The starting design was an antibody Fv set against a bacterial ABM domain-containing protein. Its heavy chain (HC) and light chain (LC) are each numbered sequentially, and residues without a chain label belong to the target.

Target sequence: MIVRLWHGKTSTENAEAYMNYIMQTGVKDYRATPGNLNAQVWQKQEGDITHIWTVSWWVNIESIRAFAGKDYEKAKYYKEDKKYLLELEPTVQHYECFGEIR

Starting design: VH: EVQLVESGGGLVKPGGSLRLSCAASGFTFSKYWMHWVRQTPEKRLEWVATIIPGFNVKYFPDSVKGRFTISRDNAKNSLYLQMNSLRAEDTAVYYCARLFVDGTDDVLFAMDVWGQGTTVTVSS VL: DIVMTQTPLSLSVTPGQPASISCKSSQRVVTWGGNSYLNWYLQKPGQSPQLLIYYASDRASGVPDRFSGSGSGTDFTLKISRVEAEDVGVYYCMQVRYWPFTFGGGTKVEIK

Computed backbone of the complex, before any changes:
Amino acid sequence: MIVRLWHGKTSTENAEAYMNYIMQTGVKDYRATPGNLNAQVWQKQEGDITHIWTVSWWVNIESIRAFAGKDYEKAKYYKEDKKYLLELEPTVQHYECFGEIR
Amino acid sequence: EVQLVESGGGLVKPGGSLRLSCAASGFTFSKYWMHWVRQTPEKRLEWVATIIPGFNVKYFPDSVKGRFTISRDNAKNSLYLQMNSLRAEDTAVYYCARLFVDGTDDVLFAMDVWGQGTTVTVSS
Amino acid sequence: DIVMTQTPLSLSVTPGQPASISCKSSQRVVTWGGNSYLNWYLQKPGQSPQLLIYYASDRASGVPDRFSGSGSGTDFTLKISRVEAEDVGVYYCMQVRYWPFTFGGGTKVEIK
Repeated sequence: MIVRLWHGKTSTENAEAYMNYIMQTGVKDYRATPGNLNAQVWQKQEGDITHIWTVSWWVNIESIRAFAGKDYEKAKYYKEDKKYLLELEPTVQHYECFGEIR
Repeated sequence: EVQLVESGGGLVKPGGSLRLSCAASGFTFSKYWMHWVRQTPEKRLEWVATIIPGFNVKYFPDSVKGRFTISRDNAKNSLYLQMNSLRAEDTAVYYCARLFVDGTDDVLFAMDVWGQGTTVTVSS
Repeated sequence: DIVMTQTPLSLSVTPGQPASISCKSSQRVVTWGGNSYLNWYLQKPGQSPQLLIYYASDRASGVPDRFSGSGSGTDFTLKISRVEAEDVGVYYCMQVRYWPFTFGGGTKVEIK
């Protein structure tokens, strides 16, 4: 089982709007991809900046490639991400995950 | 020789139930995603169910969700489809198929082997 | 659900001549980076479907090189460079990018 972890930062003022956006774009697309087991959004407010992570669980790397393509370690950005994000991180992290997901 | 053999088809009245079986041989059954696909009398193909190995995760289209259940028995190399509350629209030839998705060298994101099919007829 | 539209619905071909089948999806069936999760099947008379092409353009094991797939995004083509009698049947495209998996309506290929 593989975990894909993406991180981004928004202004705290924009965090709710951005959360709604990624739930209808990246998270929805993750959950619709064959071999995705789950997808969640985590956030942490630190003053005027809010950190946001998309966390997703996958059967294997090939299932991640069904979303991300061959260069699956590169971050993928939707049309309006740049309106919210303070920076566009170029890569995402992947981890082997052991144990039950429920 | 890789082989899938479906059985359990027949004539059933609307609202009835039927259980299909698929016997697998010639490959490591426990590693494969297993599927049911049906072909209507009009020759249209419709995906019906998927079960992913090792995670007990099951997927269905809205047309059968809540009525059909997919299961597997790796010790018997067998795949099952439990069909409840059957409707005339469920009349089809039902195929089982394997799809191999592995993070190793033998990745094939396609249904590469199909059985011969078993016929289900739902009629008054 | 992604609708897969095949054209033509049927095709009558002189033996040895080329054939071309179109499959169009209502949404993109690609990964980021442009890889298409689009498969082609042939169902010969009285048989179950058999895999011809996966990832839009890769031939399955044992499939003759007269079969070729192309296209990306939403527009895909299966070509048979020289149709033979054994190529008669119904051809289906299938997308596997998104749940639910969906098939095209089929294209019947006949010899005239």

HC Trp33, LC Trp99 and LC Phe101 gathered around the target's loop residue Pro34, while HC Phe109, LC Thr31 and LC Tyr37 met Ala66 on a helix. HC Phe55 covered Met1, Leu37 and Val59, LC Trp32 lay against Phe67, Ala68 and the Lys76 to Tyr78 loop, and LC Arg97 formed a salt bridge with Asp29. All structures and binding effects here are computed predictions, and experiments might show otherwise.

## Design 1: LC T31Y

The predicted binding outlook for LC T31Y was strongly negative. The small CDR-L1 threonine had rested against Ala66, and with tyrosine there the binder could not be placed reliably. The ring may have been too bulky so close to the helix. The starting design remained the template on which changes were made.

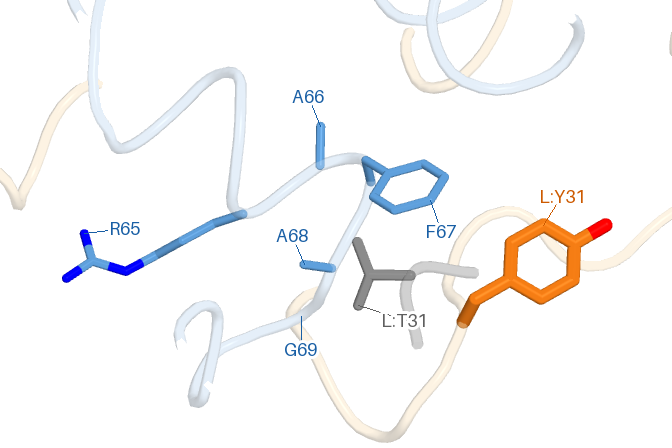
LC T31Y is shown with the old side chain in gray, the new one in orange and target residues Arg65 to Gly69 in blue. The close-ups each come from a single predicted structure, whose polar contacts are dashed; some don't hold up in repeat predictions, and the text doesn't count them.

## Design 2: HC F109Y

In summary, HC F109Y was a large predicted improvement. The CDR-H3 phenylalanine had contacted only Ala66. Tyrosine kept that contact, packed against Pro34 and hydrogen-bonded to its backbone, so the added hydroxyl probably let one ring tie the helix and loop together.

Nearby, HC Leu108 replaced HC Val101 and HC Val107 against Glu62, and LC Trp32 lost its backbone hydrogen bond with Phe67. This design became the template.

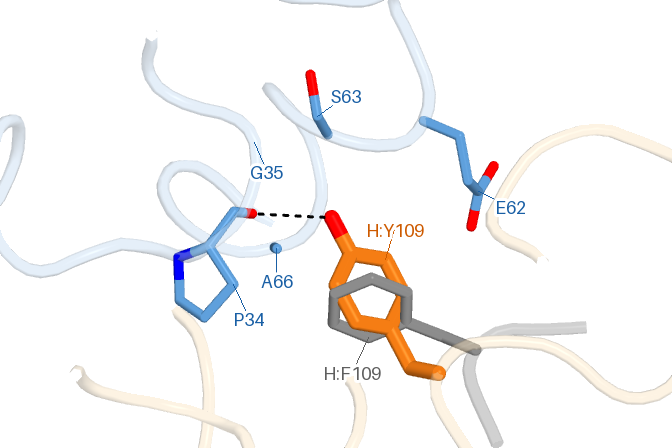
HC F109Y is shown with target Pro34, Gly35 and Ala66.

## Design 3: HC W33F

With HC W33F, the binder was predicted to hold the target less tightly. The CDR-H1 tryptophan had covered both Pro34 and Gly35, whereas phenylalanine reached only Gly35. New hydrogen bonds from HC Val101 and LC Thr31 apparently did not make up for the smaller ring, and tryptophan stayed.

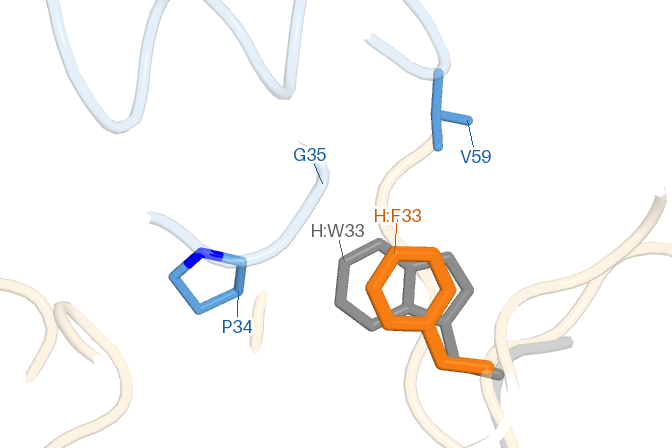
HC W33F is shown beside target Pro34, Gly35 and Val59.

## Design 4: HC Y109W

For HC Y109W, the computed outlook was strongly negative. Tryptophan still lay against Pro34 and Ala66, but the hydrogen bond to the Pro34 backbone disappeared, and HC Leu108 left Glu62. Like the original phenylalanine, it suggested that aromatic packing could not substitute for a well-placed hydroxyl.

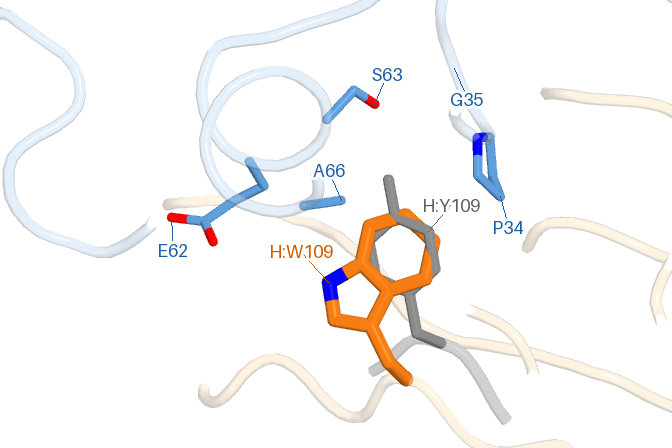
HC Y109W is shown with target Pro34, Glu62 and Ala66.

## Design 5: LC R97K

LC R97K amounted to a neutral change in predicted binding. In this template, the CDR-L3 arginine hydrogen-bonded to Thr33 and the Ala66 backbone, without the starting salt bridge. Lysine kept only the Ala66 bond, while LC Tyr98 gained packing against Asp29. Another long, positive side chain thus seemed adequate, but the template retained arginine.

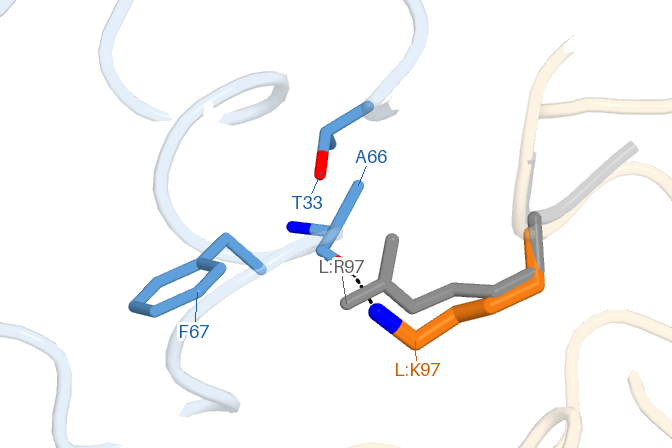
LC R97K is shown near target Thr33, Ala66 and Phe67.

## Design 6: HC Y109N

With HC Y109N, the modelled binder appeared to bind far less tightly. Asparagine only grazed Pro34, giving up both the backbone hydrogen bond and the Ala66 contact. Although its amide can form hydrogen bonds, it was probably too short to reach where the tyrosine hydroxyl had been.

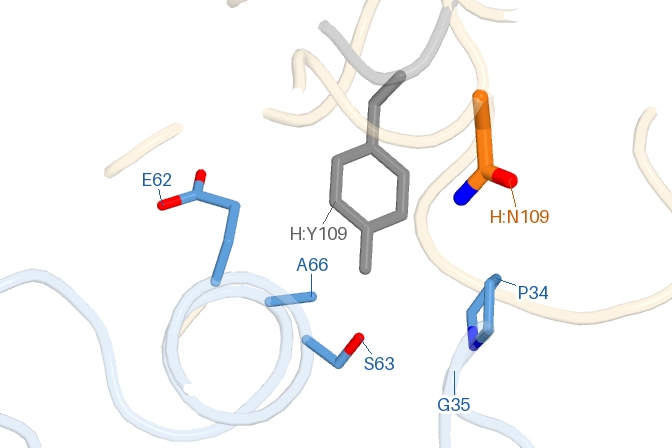
HC Y109N is shown alongside target Pro34, Ser63 and Ala66.

## Design 7: HC W33D

The predicted outlook for HC W33D was very poor. Tryptophan had lain across Pro34 and Gly35, but with aspartate no dependable arrangement of the complex emerged. A short, charged side chain was presumably an even poorer cover than phenylalanine for this largely nonpolar patch.

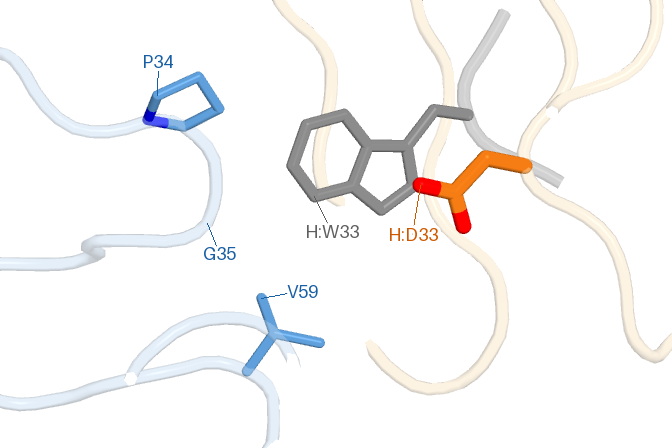
HC W33D is shown with target Pro34, Gly35 and Val59.

## Design 8: HC V57R

HC V57R came out as an improvement in predicted binding. The CDR-H2 valine had packed against Leu37 on a target strand. Arginine preserved that contact and added a hydrogen bond to the Leu37 backbone. Its long aliphatic stem and polar tip probably allowed it to do both jobs, and no salt bridge was involved. The new template carried HC F109Y + HC V57R.

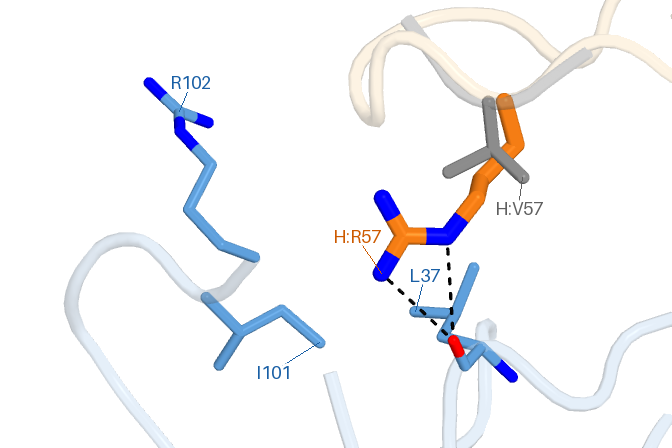
HC V57R is shown near target Leu37, Ile101 and Arg102.

## Design 9: HC L108K

With HC L108K, the binder was expected to bind less tightly. The CDR-H3 leucine had leaned on Glu62, while lysine found no lasting contact despite its opposite charge. A flexible, charged side chain can remain in solvent instead of pairing, which may have happened here. The change was dropped.

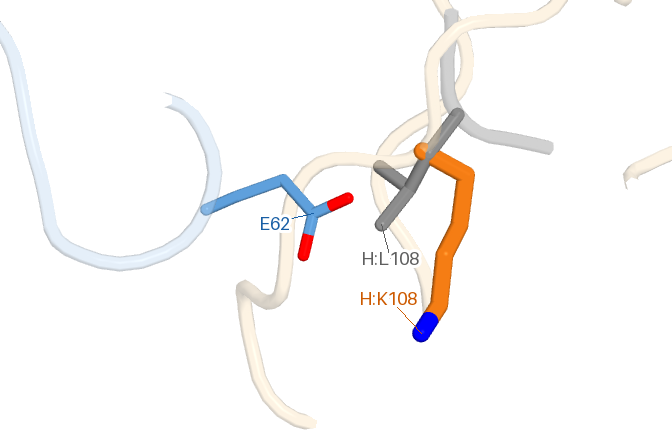
HC L108K is shown with target Glu62.

## Design 10: HC I52V

The computed binding outlook for HC I52V was negative. At this CDR-H2 position, isoleucine and valine alike only brushed Val59, so the contacts did not explain the result. The missing methyl group might have supported neighbouring binder residues. Isoleucine was retained.

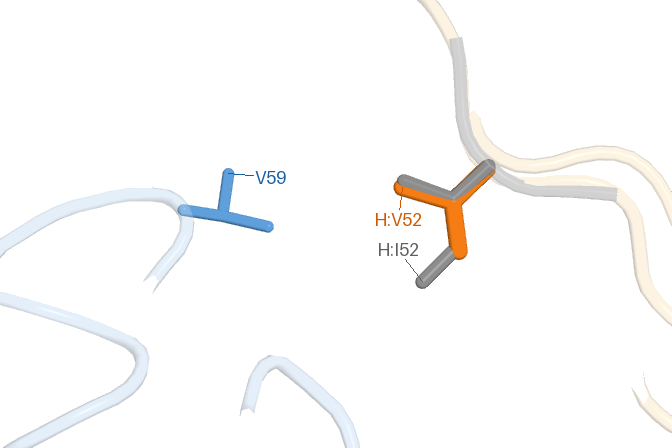
HC I52V is shown beside target Val59.

## Design 11: HC Y109I

Overall, HC Y109I was a predicted setback. Isoleucine lost tyrosine's hold on Pro34 and Ala66 and made no stable contact of its own. The binder shifted on the target, with HC Val107 replacing HC Leu108 at Glu62 and LC Thr31 replacing LC Arg97 as a hydrogen-bond partner of the Ala66 backbone. The branched side chain seemed to lack both reach and polarity, though the contacts left unclear why it cost less than tryptophan or asparagine.

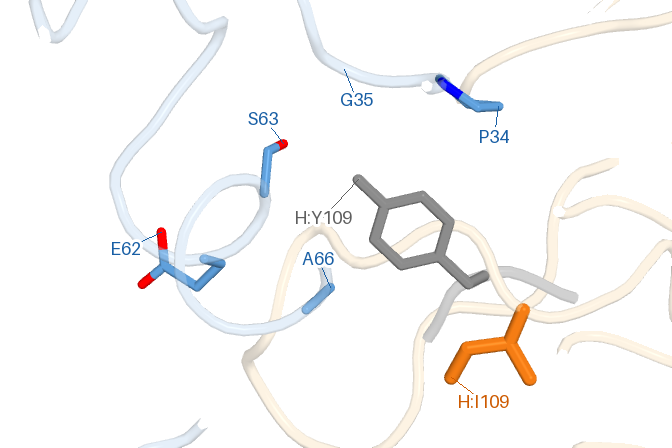
HC Y109I is shown with target Pro34, Glu62 and Ala66.

## Design 12: LC Y55N

With LC Y55N, modelled binding became weaker. The CDR-L2 tyrosine had hydrogen-bonded to Glu62, whereas asparagine, probably too short to span the gap, made no consistent contact. HC Leu108 also came off Glu62, and LC Arg97 lost its bond to the Ala66 backbone. Tyrosine stayed in the template.

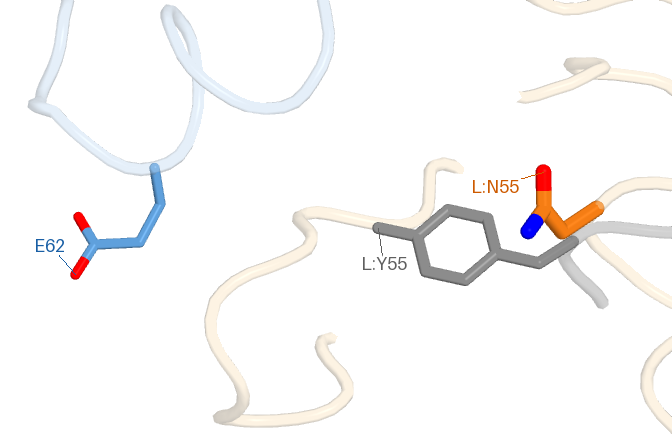
LC Y55N is shown with target Glu62.

## Design 13: HC L108H

For HC L108H, the predicted outlook was neutral. Histidine packed against Glu62 as leucine had. Set beside the lysine result, this suggested that keeping the contact mattered more than offering a positive charge. The template kept leucine.

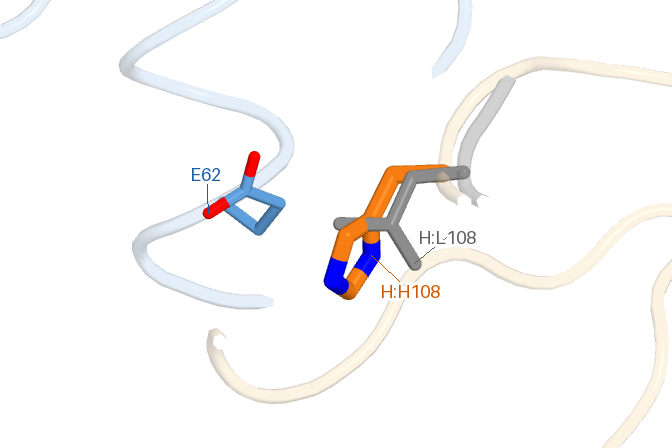
HC L108H is shown next to target Glu62.

## Design 14: LC T31N

In sum, LC T31N was a computed improvement. Threonine had contacted only Ala66, while asparagine packed against Ala66 and Phe67 and hydrogen-bonded to the Arg65 backbone. The adjacent LC Trp32 regained its backbone bond with Phe67. A compact amide appeared to suit this exposed main chain where tyrosine's bulk had not, and the change joined the template.

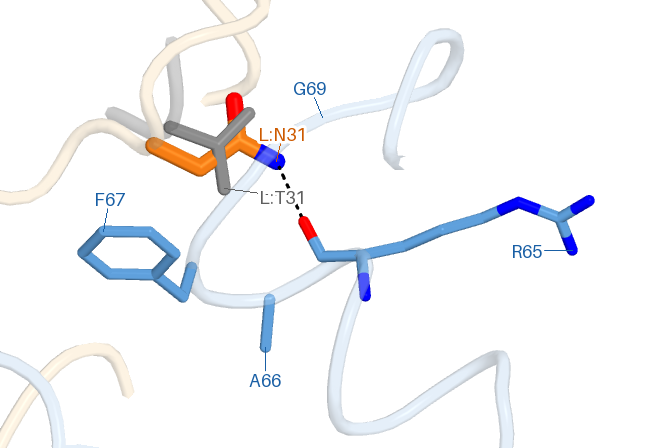
LC T31N is shown with target Arg65, Ala66, Phe67 and Gly69.

## Design 15: LC R97V

With LC R97V, the binder was predicted to bind much less tightly. In this template, arginine made a salt bridge with Asp29 and hydrogen bonds to Thr33 and the Ala66 backbone. Valine lost them all and merely skimmed Ala32, Thr33 and Pro34, while HC Leu108 left Glu62. Since lysine had been tolerated, length and a positive, hydrogen-donating tip were the likely requirements. Arginine was kept.

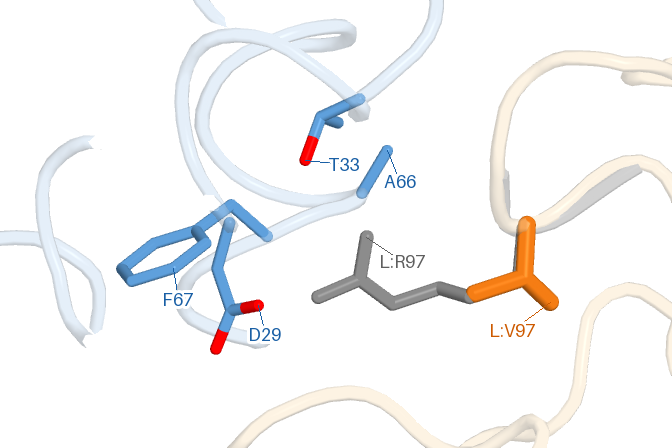
LC R97V is shown near target Asp29, Thr33, Ala66 and Phe67.

## The best design and what the target favored

The best design combined HC F109Y + HC V57R + LC T31N. It was predicted to bind far better than the starting design, with a confidently modelled interface.

Final design: VH: EVQLVESGGGLVKPGGSLRLSCAASGFTFSKYWMHWVRQTPEKRLEWVATIIPGFNRKYFPDSVKGRFTISRDNAKNSLYLQMNSLRAEDTAVYYCARLFVDGTDDVLYAMDVWGQGTTVTVSS VL: DIVMTQTPLSLSVTPGQPASISCKSSQRVVNWGGNSYLNWYLQKPGQSPQLLIYYASDRASGVPDRFSGSGSGTDFTLKISRVEAEDVGVYYCMQVRYWPFTFGGGTKVEIK

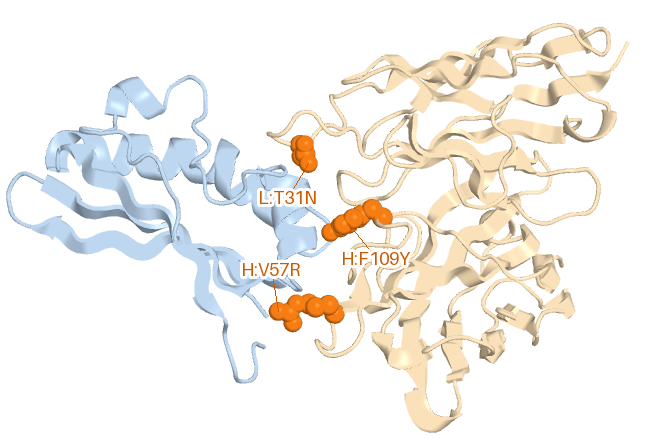
The whole final complex is shown with the target in pale blue, the binder in pale orange and the side chains that differ from the start as orange spheres.

The predictions favored a binder that gripped both the Pro34 loop and the helix bearing Glu62 and Ala66. That meant tyrosine at HC 109 to bridge them, a broad tryptophan at HC 33 over Pro34 and Gly35, and a long, positive arginine or lysine at LC 97. Around this core, they preferred isoleucine at HC 52 and, facing Glu62, tyrosine at LC 55 and leucine or histidine at HC 108.

Each retained change preserved existing packing while adding a hydrogen bond to the target's backbone: HC Tyr109 to Pro34, HC Arg57 to Leu37 and LC Asn31 to Arg65. The predictions argued against a bulky ring at LC 31, a smaller or acidic residue at HC 33, lysine at HC 108, short side chains at LC 55 or LC 97, and every tested alternative to tyrosine at HC 109.